A binder for this site has to solve two chemical problems at once: it must cover exposed leucine, phenylalanine and valine side chains, and it must accommodate the charged and polar groups around them, which give up water reluctantly. The target is a bacterial sequence annotated as pancreas/duodenum homeobox protein 1, possibly a single domain of it, and the binder is a nanobody of 122 residues.

Target sequence: MQAPDTNTFAALFERETLDRIFPADRADRFFEALLGDPEEGAYDIRLRYNSFQNGQLLFDLELHQRPKKCLACNLTYGLPTVFARHPIINVQEVVDQIGRLLEGRGHCKGWTLGATQERSRKLHIVPLIIDWEA

Starting nanobody: QVQLQESGGGLVQAGGSLRLSCAAAGRTDSIDYMGWFRQAPGKEREFVGTMFLIAGVTYYADSVKGRFIISRDNAKNTVYLQMNSLKPEDTAVYYCAAAEFVPGSPDIKVYWGQGTQVTVSS

Every structure and outcome here comes from computer prediction, and none from measurement. Residues are numbered sequentially along each chain, without an antibody numbering scheme.

In the starting model, the nanobody's CDR2 region and its framework residues Phe37 and Phe47 cover a helical surface that includes target Phe30, Leu34, Leu35 and Val82. CDR1 and CDR3 both reach target Arg85. Each mutant is compared with the working design, the best sequence up to that point.

The first mutant has leucine in place of Pro106, a CDR3 residue that only grazes target Pro87 and Ile88. Computed binding is essentially unchanged. The leucine rests against target Pro87, and binder Tyr59 gains a hydrogen bond to the backbone of target Glu40, but these additions apparently count for little. The mutation is not kept.

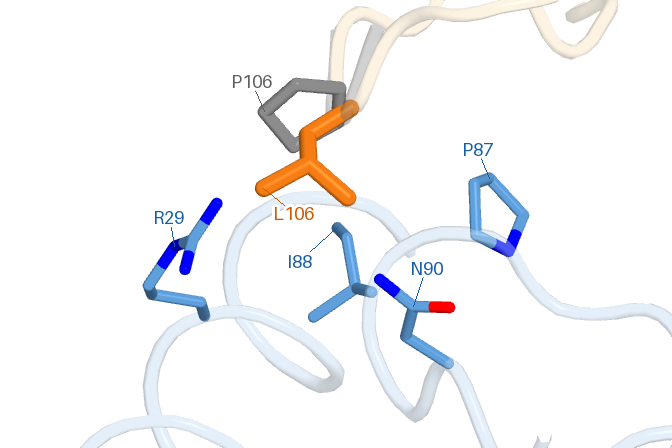
Leucine in place of Pro106 near target Arg29, Pro87, Ile88 and Asn90, with the old side chain gray, the new one orange and target residues blue. Only one of the repeated predictions is pictured each time, with dashes for its possible hydrogen bonds; the text counts only contacts that most of the models share.

The next mutant combines asparagine in place of Asp32 with tyrosine in place of Phe52. The aspartate, in CDR1, forms a salt bridge with target Arg85, while the phenylalanine, in CDR2, lies against target Phe30, Leu34 and Val82. This mutant is predicted to bind far worse, and the model finds no reliable placement for it. Removing a complementary charge could be costly, as could pushing a hydroxyl into a nonpolar patch, and the pair does not separate the two.

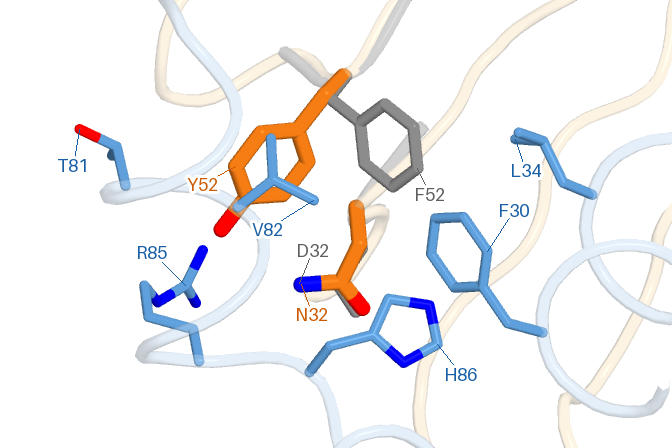
Asparagine in place of Asp32 and tyrosine in place of Phe52, overlaid on the earlier pose with target Phe30, Leu34, Val82 and Arg85.

Asparagine in place of Asp32 appears again, now with tryptophan in place of Phe101, whose ring extends from CDR3 onto target Arg85, His86 and Pro87. Computed binding drops steeply, leaving no dependable structure to inspect. Both original residues engage target Arg85, so a lost salt bridge, an oversized ring or both may disturb that corner of the site.

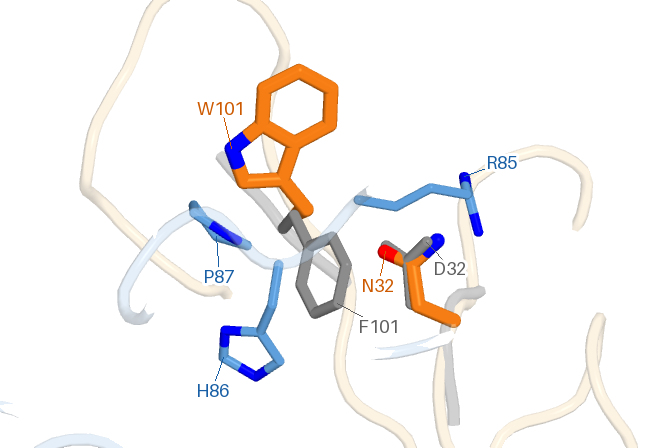
Asparagine in place of Asp32 and tryptophan in place of Phe101, overlaid on the earlier pose with target Arg85, His86 and Pro87.

Another mutant has phenylalanine in place of Tyr33 and methionine in place of Phe52. In CDR1, Tyr33 hydrogen-bonds to the backbone of target Ala33 and touches target Leu34, as binder Phe52 also does. The pair is expected to reduce affinity greatly, and the bound arrangement becomes uncertain. Phenylalanine lacks the hydroxyl for that bond, and flexible methionine may be a poor substitute for a flat, rigid ring.

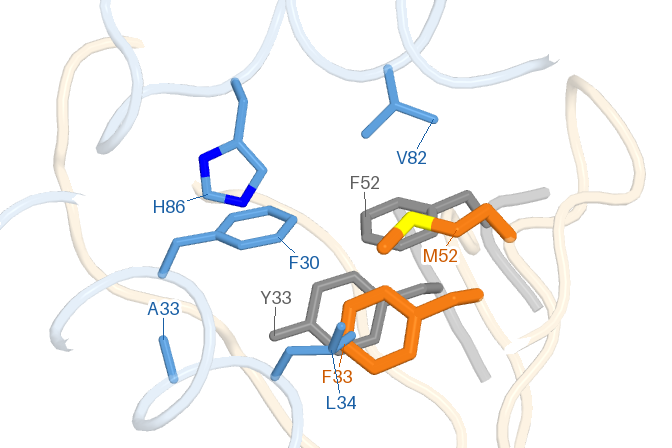
Phenylalanine in place of Tyr33 and methionine in place of Phe52, beside target Phe30, Ala33, Leu34 and Val82.

Within CDR3, tyrosine in place of Phe101 is paired with valine in place of Ile108. The phenylalanine covers target Arg85 through Pro87, whereas the isoleucine lightly brushes target Ala33, His86, Pro87 and Ile88. Predicted binding is much worse, with no trustworthy pose. The contacts do not reveal whether the added hydroxyl or the shorter side chain is responsible.

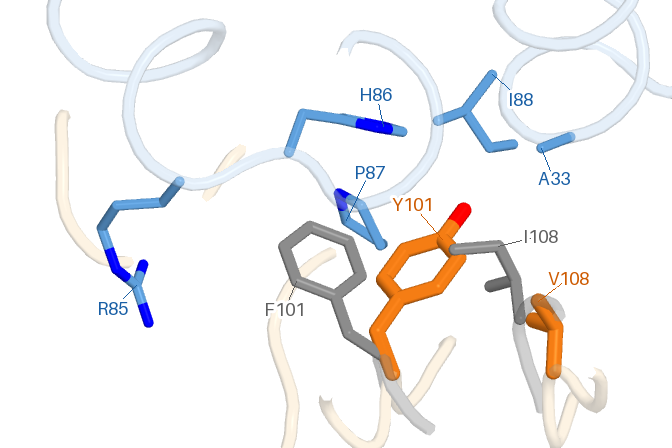
Tyrosine in place of Phe101 and valine in place of Ile108, overlaid on the earlier pose with target Ala33 and Arg85 through Ile88.

Still on the starting sequence, glutamine goes in place of Pro106 and arginine in place of Val110. The proline skims target Pro87 and Ile88, and the valine, also in CDR3, has no lasting contact. Computed binding goes up. Gln106 now hydrogen-bonds to target Arg29, and Arg110 to the backbone of target Ala33. Longer polar side chains seem to reach partners that the originals cannot, although neither mutation can be credited alone. Both enter the working design.

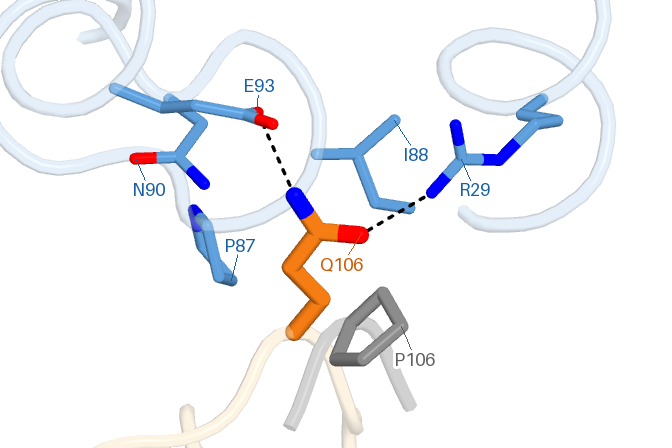
Glutamine in place of Pro106, with target Arg29, Pro87, Ile88, Asn90 and Glu93.

On this background comes proline in place of Ile54, a CDR2 residue that leans on target Arg85. The mutant is predicted to bind far worse and cannot be placed with confidence. Proline restricts the backbone and removes its amide hydrogen, which may distort the loop at this position.

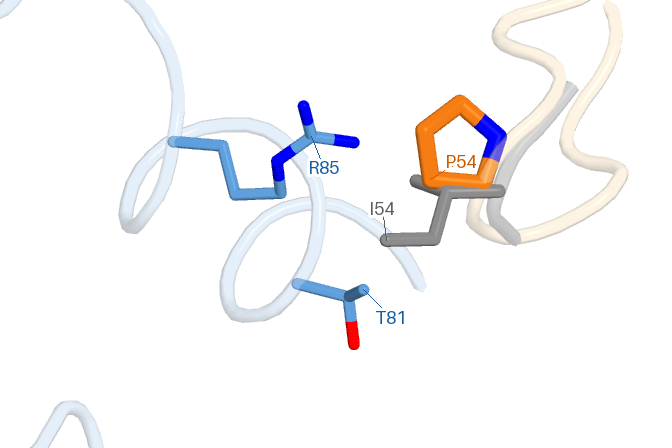
Proline in place of Ile54, overlaid on the earlier pose with target Thr81 and Arg85.

Tyrosine in place of Phe52 is then tested alone. In the working design, the phenylalanine contacts target Phe30, Leu34, Val82 and His86. Computed binding falls sharply, and no convincing complex emerges. A single hydroxyl is therefore enough to cause a large predicted loss, probably because this mostly nonpolar pocket offers it neither room nor a partner. It could also account for the earlier result with Asn32 and Tyr52 together.

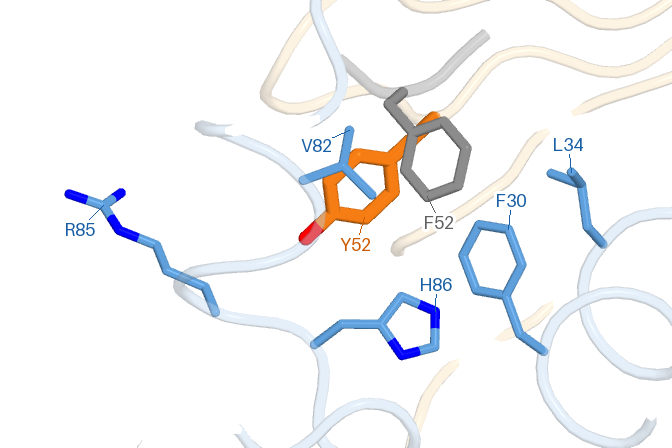
Tyrosine in place of Phe52, among target Phe30, Leu34, Val82, Arg85 and His86.

The following mutant carries aspartate in place of Ile54, the neighbor of target Arg85, and phenylalanine in place of Gln106, the hydrogen-bond partner of target Arg29. A large reduction in affinity is expected. With the pose unresolved, there is no evidence that the aspartate pairs with the arginine. The cost of dehydrating a carboxylate, or of fitting a bulky ring against a polar rim, may explain the loss.

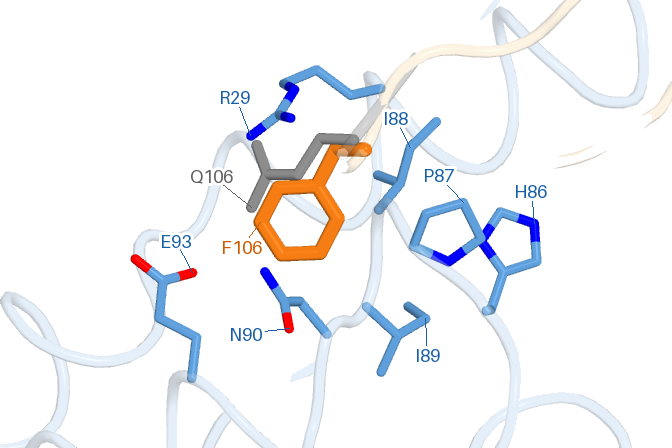
Phenylalanine in place of Gln106, overlaid on the earlier pose with target Arg29, Pro87, Asn90 and Glu93.

Arginine in place of Gln106 is next combined with asparagine in place of Asp107. The glutamine bonds to target Arg29, and the adjacent aspartate makes no persistent contact. The mutant is predicted to bind much worse, and its contacts cannot be read reliably. Both mutations make CDR3 more positive, so repulsion from target Arg29 is a plausible cause.

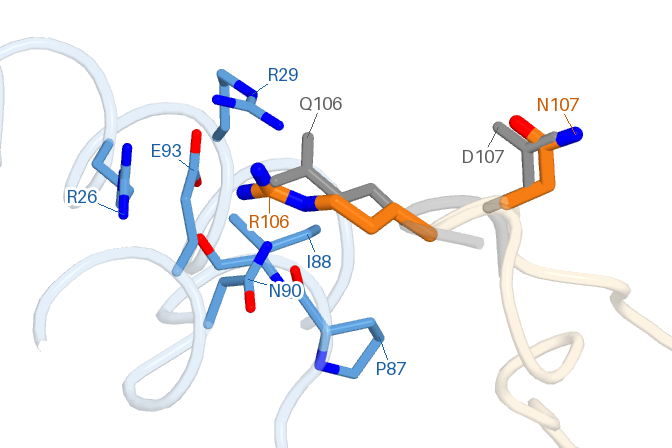
Arginine in place of Gln106 and asparagine in place of Asp107, overlaid on the earlier pose with target Arg26, Arg29 and Glu93.

In CDR2, tryptophan in place of Thr50 accompanies tyrosine in place of Thr58. Thr50 sits against target Leu34, while Thr58 has no regular partner. Computed binding goes down. Trp50 touches target Leu34 and hydrogen-bonds to its backbone, and Tyr58 just reaches target Leu75. However, binder Tyr33 loses its bond to target Ala33, and binder Phe52 loses contact with target Phe30 and His86. The added bulk appears to win local contacts by displacing more useful ones.

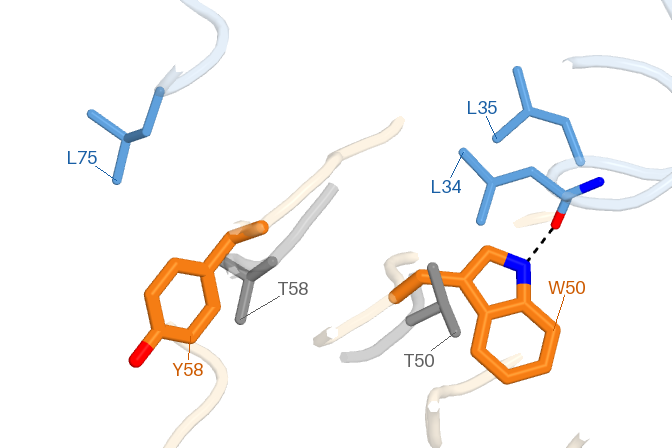
Tryptophan in place of Thr50 and tyrosine in place of Thr58, with target Leu34, Leu35 and Leu75.

Phenylalanine in place of Tyr33 returns, this time with asparagine in place of Phe101. The tyrosine engages target Ala33 and Leu34, and Phe101 covers target Arg85 through Pro87. These mutations are expected to reduce affinity severely, and the model settles on no clear pose. Loss of the backbone hydrogen bond, of the broad aromatic surface or of both is the likely reason.

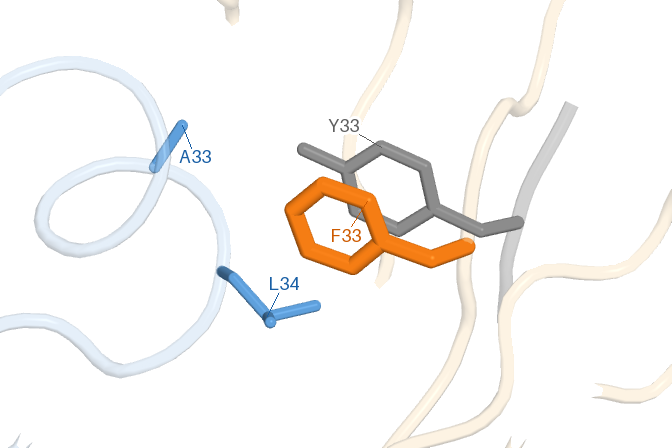
Phenylalanine in place of Tyr33, beside target Ala33 and Leu34.

Another mutant has only proline in place of Ala55, a CDR2 residue in contact with target Thr81. It is predicted to bind better. Pro55 fits against both Gly78 and Thr81 of the target, although binder Phe52, Ile54 and Val57 lose their respective contacts with target His86, Arg85 and Val82. The ring may fit the helix surface closely while steadying the loop. The gain also suggests that proline at position 54 does more harm than simply removing the Arg85 contact. Pro55 joins Gln106 and Arg110 in the working design.

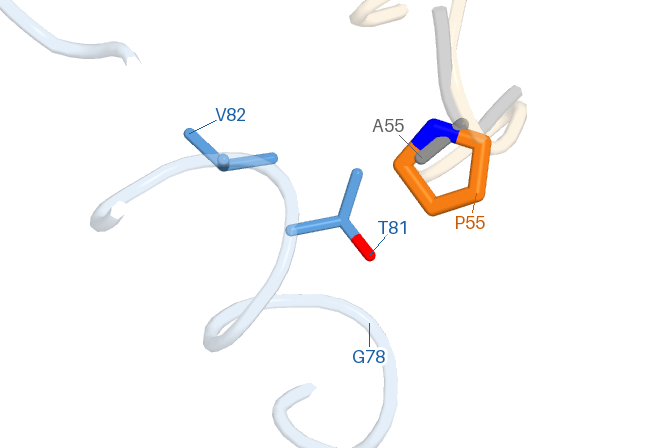
Proline in place of Ala55, with target Gly78, Thr81 and Val82.

Valine in place of Tyr33 is now paired with serine in place of Val57. The tyrosine bonds to target Ala33 and lies on target Leu34, while Val57, in CDR2, meets target Gly78. Computed binding declines, and neither mutation is kept. Val33 and Ser57 scarcely reach Leu34 and Gly78, respectively, and binder Tyr59 also loses contact with Leu34. Poorer coverage of this target leucine and the missing hydroxyl probably outweigh any relief as binder Asp62 moves away from the similarly charged target Glu40.

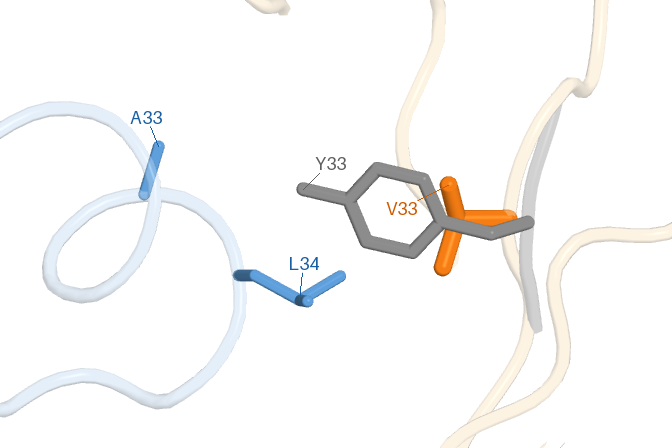
Valine in place of Tyr33, beside target Ala33 and Leu34.

Serine in place of Val57, the neighbor of target Gly78, is also tried with leucine in place of Val102, a CDR3 residue without a stable contact. This combination is expected to enhance affinity, and both mutations are kept. Ser57 only brushes target Gly78, Leu102 only brushes target Pro87, and binder Gln106 loses its earlier hydrogen bond to target Arg29, so these contacts explain little. Binder Asp62 again separates from target Glu40, which may ease repulsion. Since Ser57 is acceptable here, the preceding loss more likely stems from replacing Tyr33.

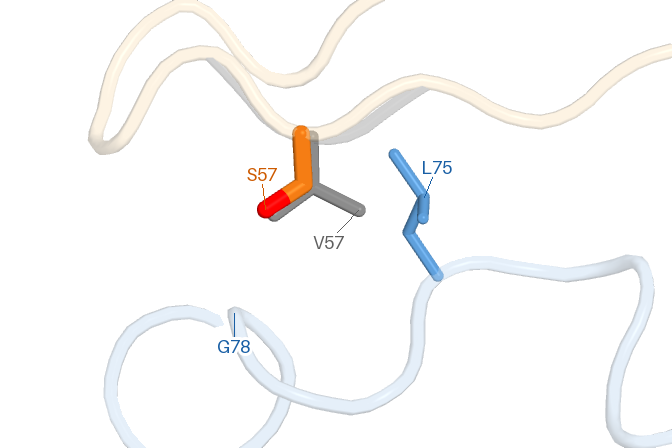
Serine in place of Val57, with target Leu75 and Gly78.

The best design overall carries Pro55, Ser57, Leu102, Gln106 and Arg110. It is predicted to bind far better than the starting nanobody, although confidence in its modelled interface is only moderate.

Final nanobody: QVQLQESGGGLVQAGGSLRLSCAAAGRTDSIDYMGWFRQAPGKEREFVGTMFLIPGSTYYADSVKGRFIISRDNAKNTVYLQMNSLKPEDTAVYYCAAAEFLPGSQDIKRYWGQGTQVTVSS

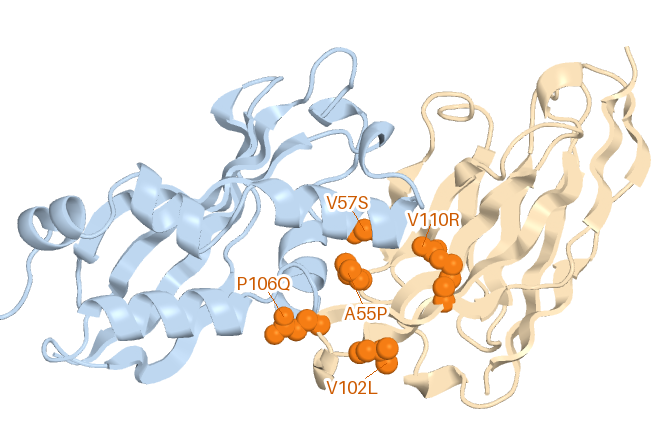
The whole final complex, with the target pale blue, the binder pale orange and the side chains that differ from the start as orange spheres.

For this target, the predictions favor an aromatic center with polar anchors around it. Binder Phe52 covers target Phe30, Leu34 and Val82, while binder Phe37, Phe47, Tyr59 and a small Thr50 enclose target Leu34 and Leu35. Binder Tyr33 and Arg110 hydrogen-bond to the backbone of target Ala33, and an acidic Asp32 and an aromatic Phe101 meet target Arg85, though these preferences rest on paired mutations. At the edges of the binder's footprint, the models favor proline at 55 and neutral, polar glutamine at 106, which in the final complex reaches target Arg29 through a backbone hydrogen bond. They disfavor a hydroxyl on the ring at 52 and proline at 54 and, less certainly, an acid at 54, added bulk at 50 and 58, and an aromatic ring or extra positive charge facing target Arg29.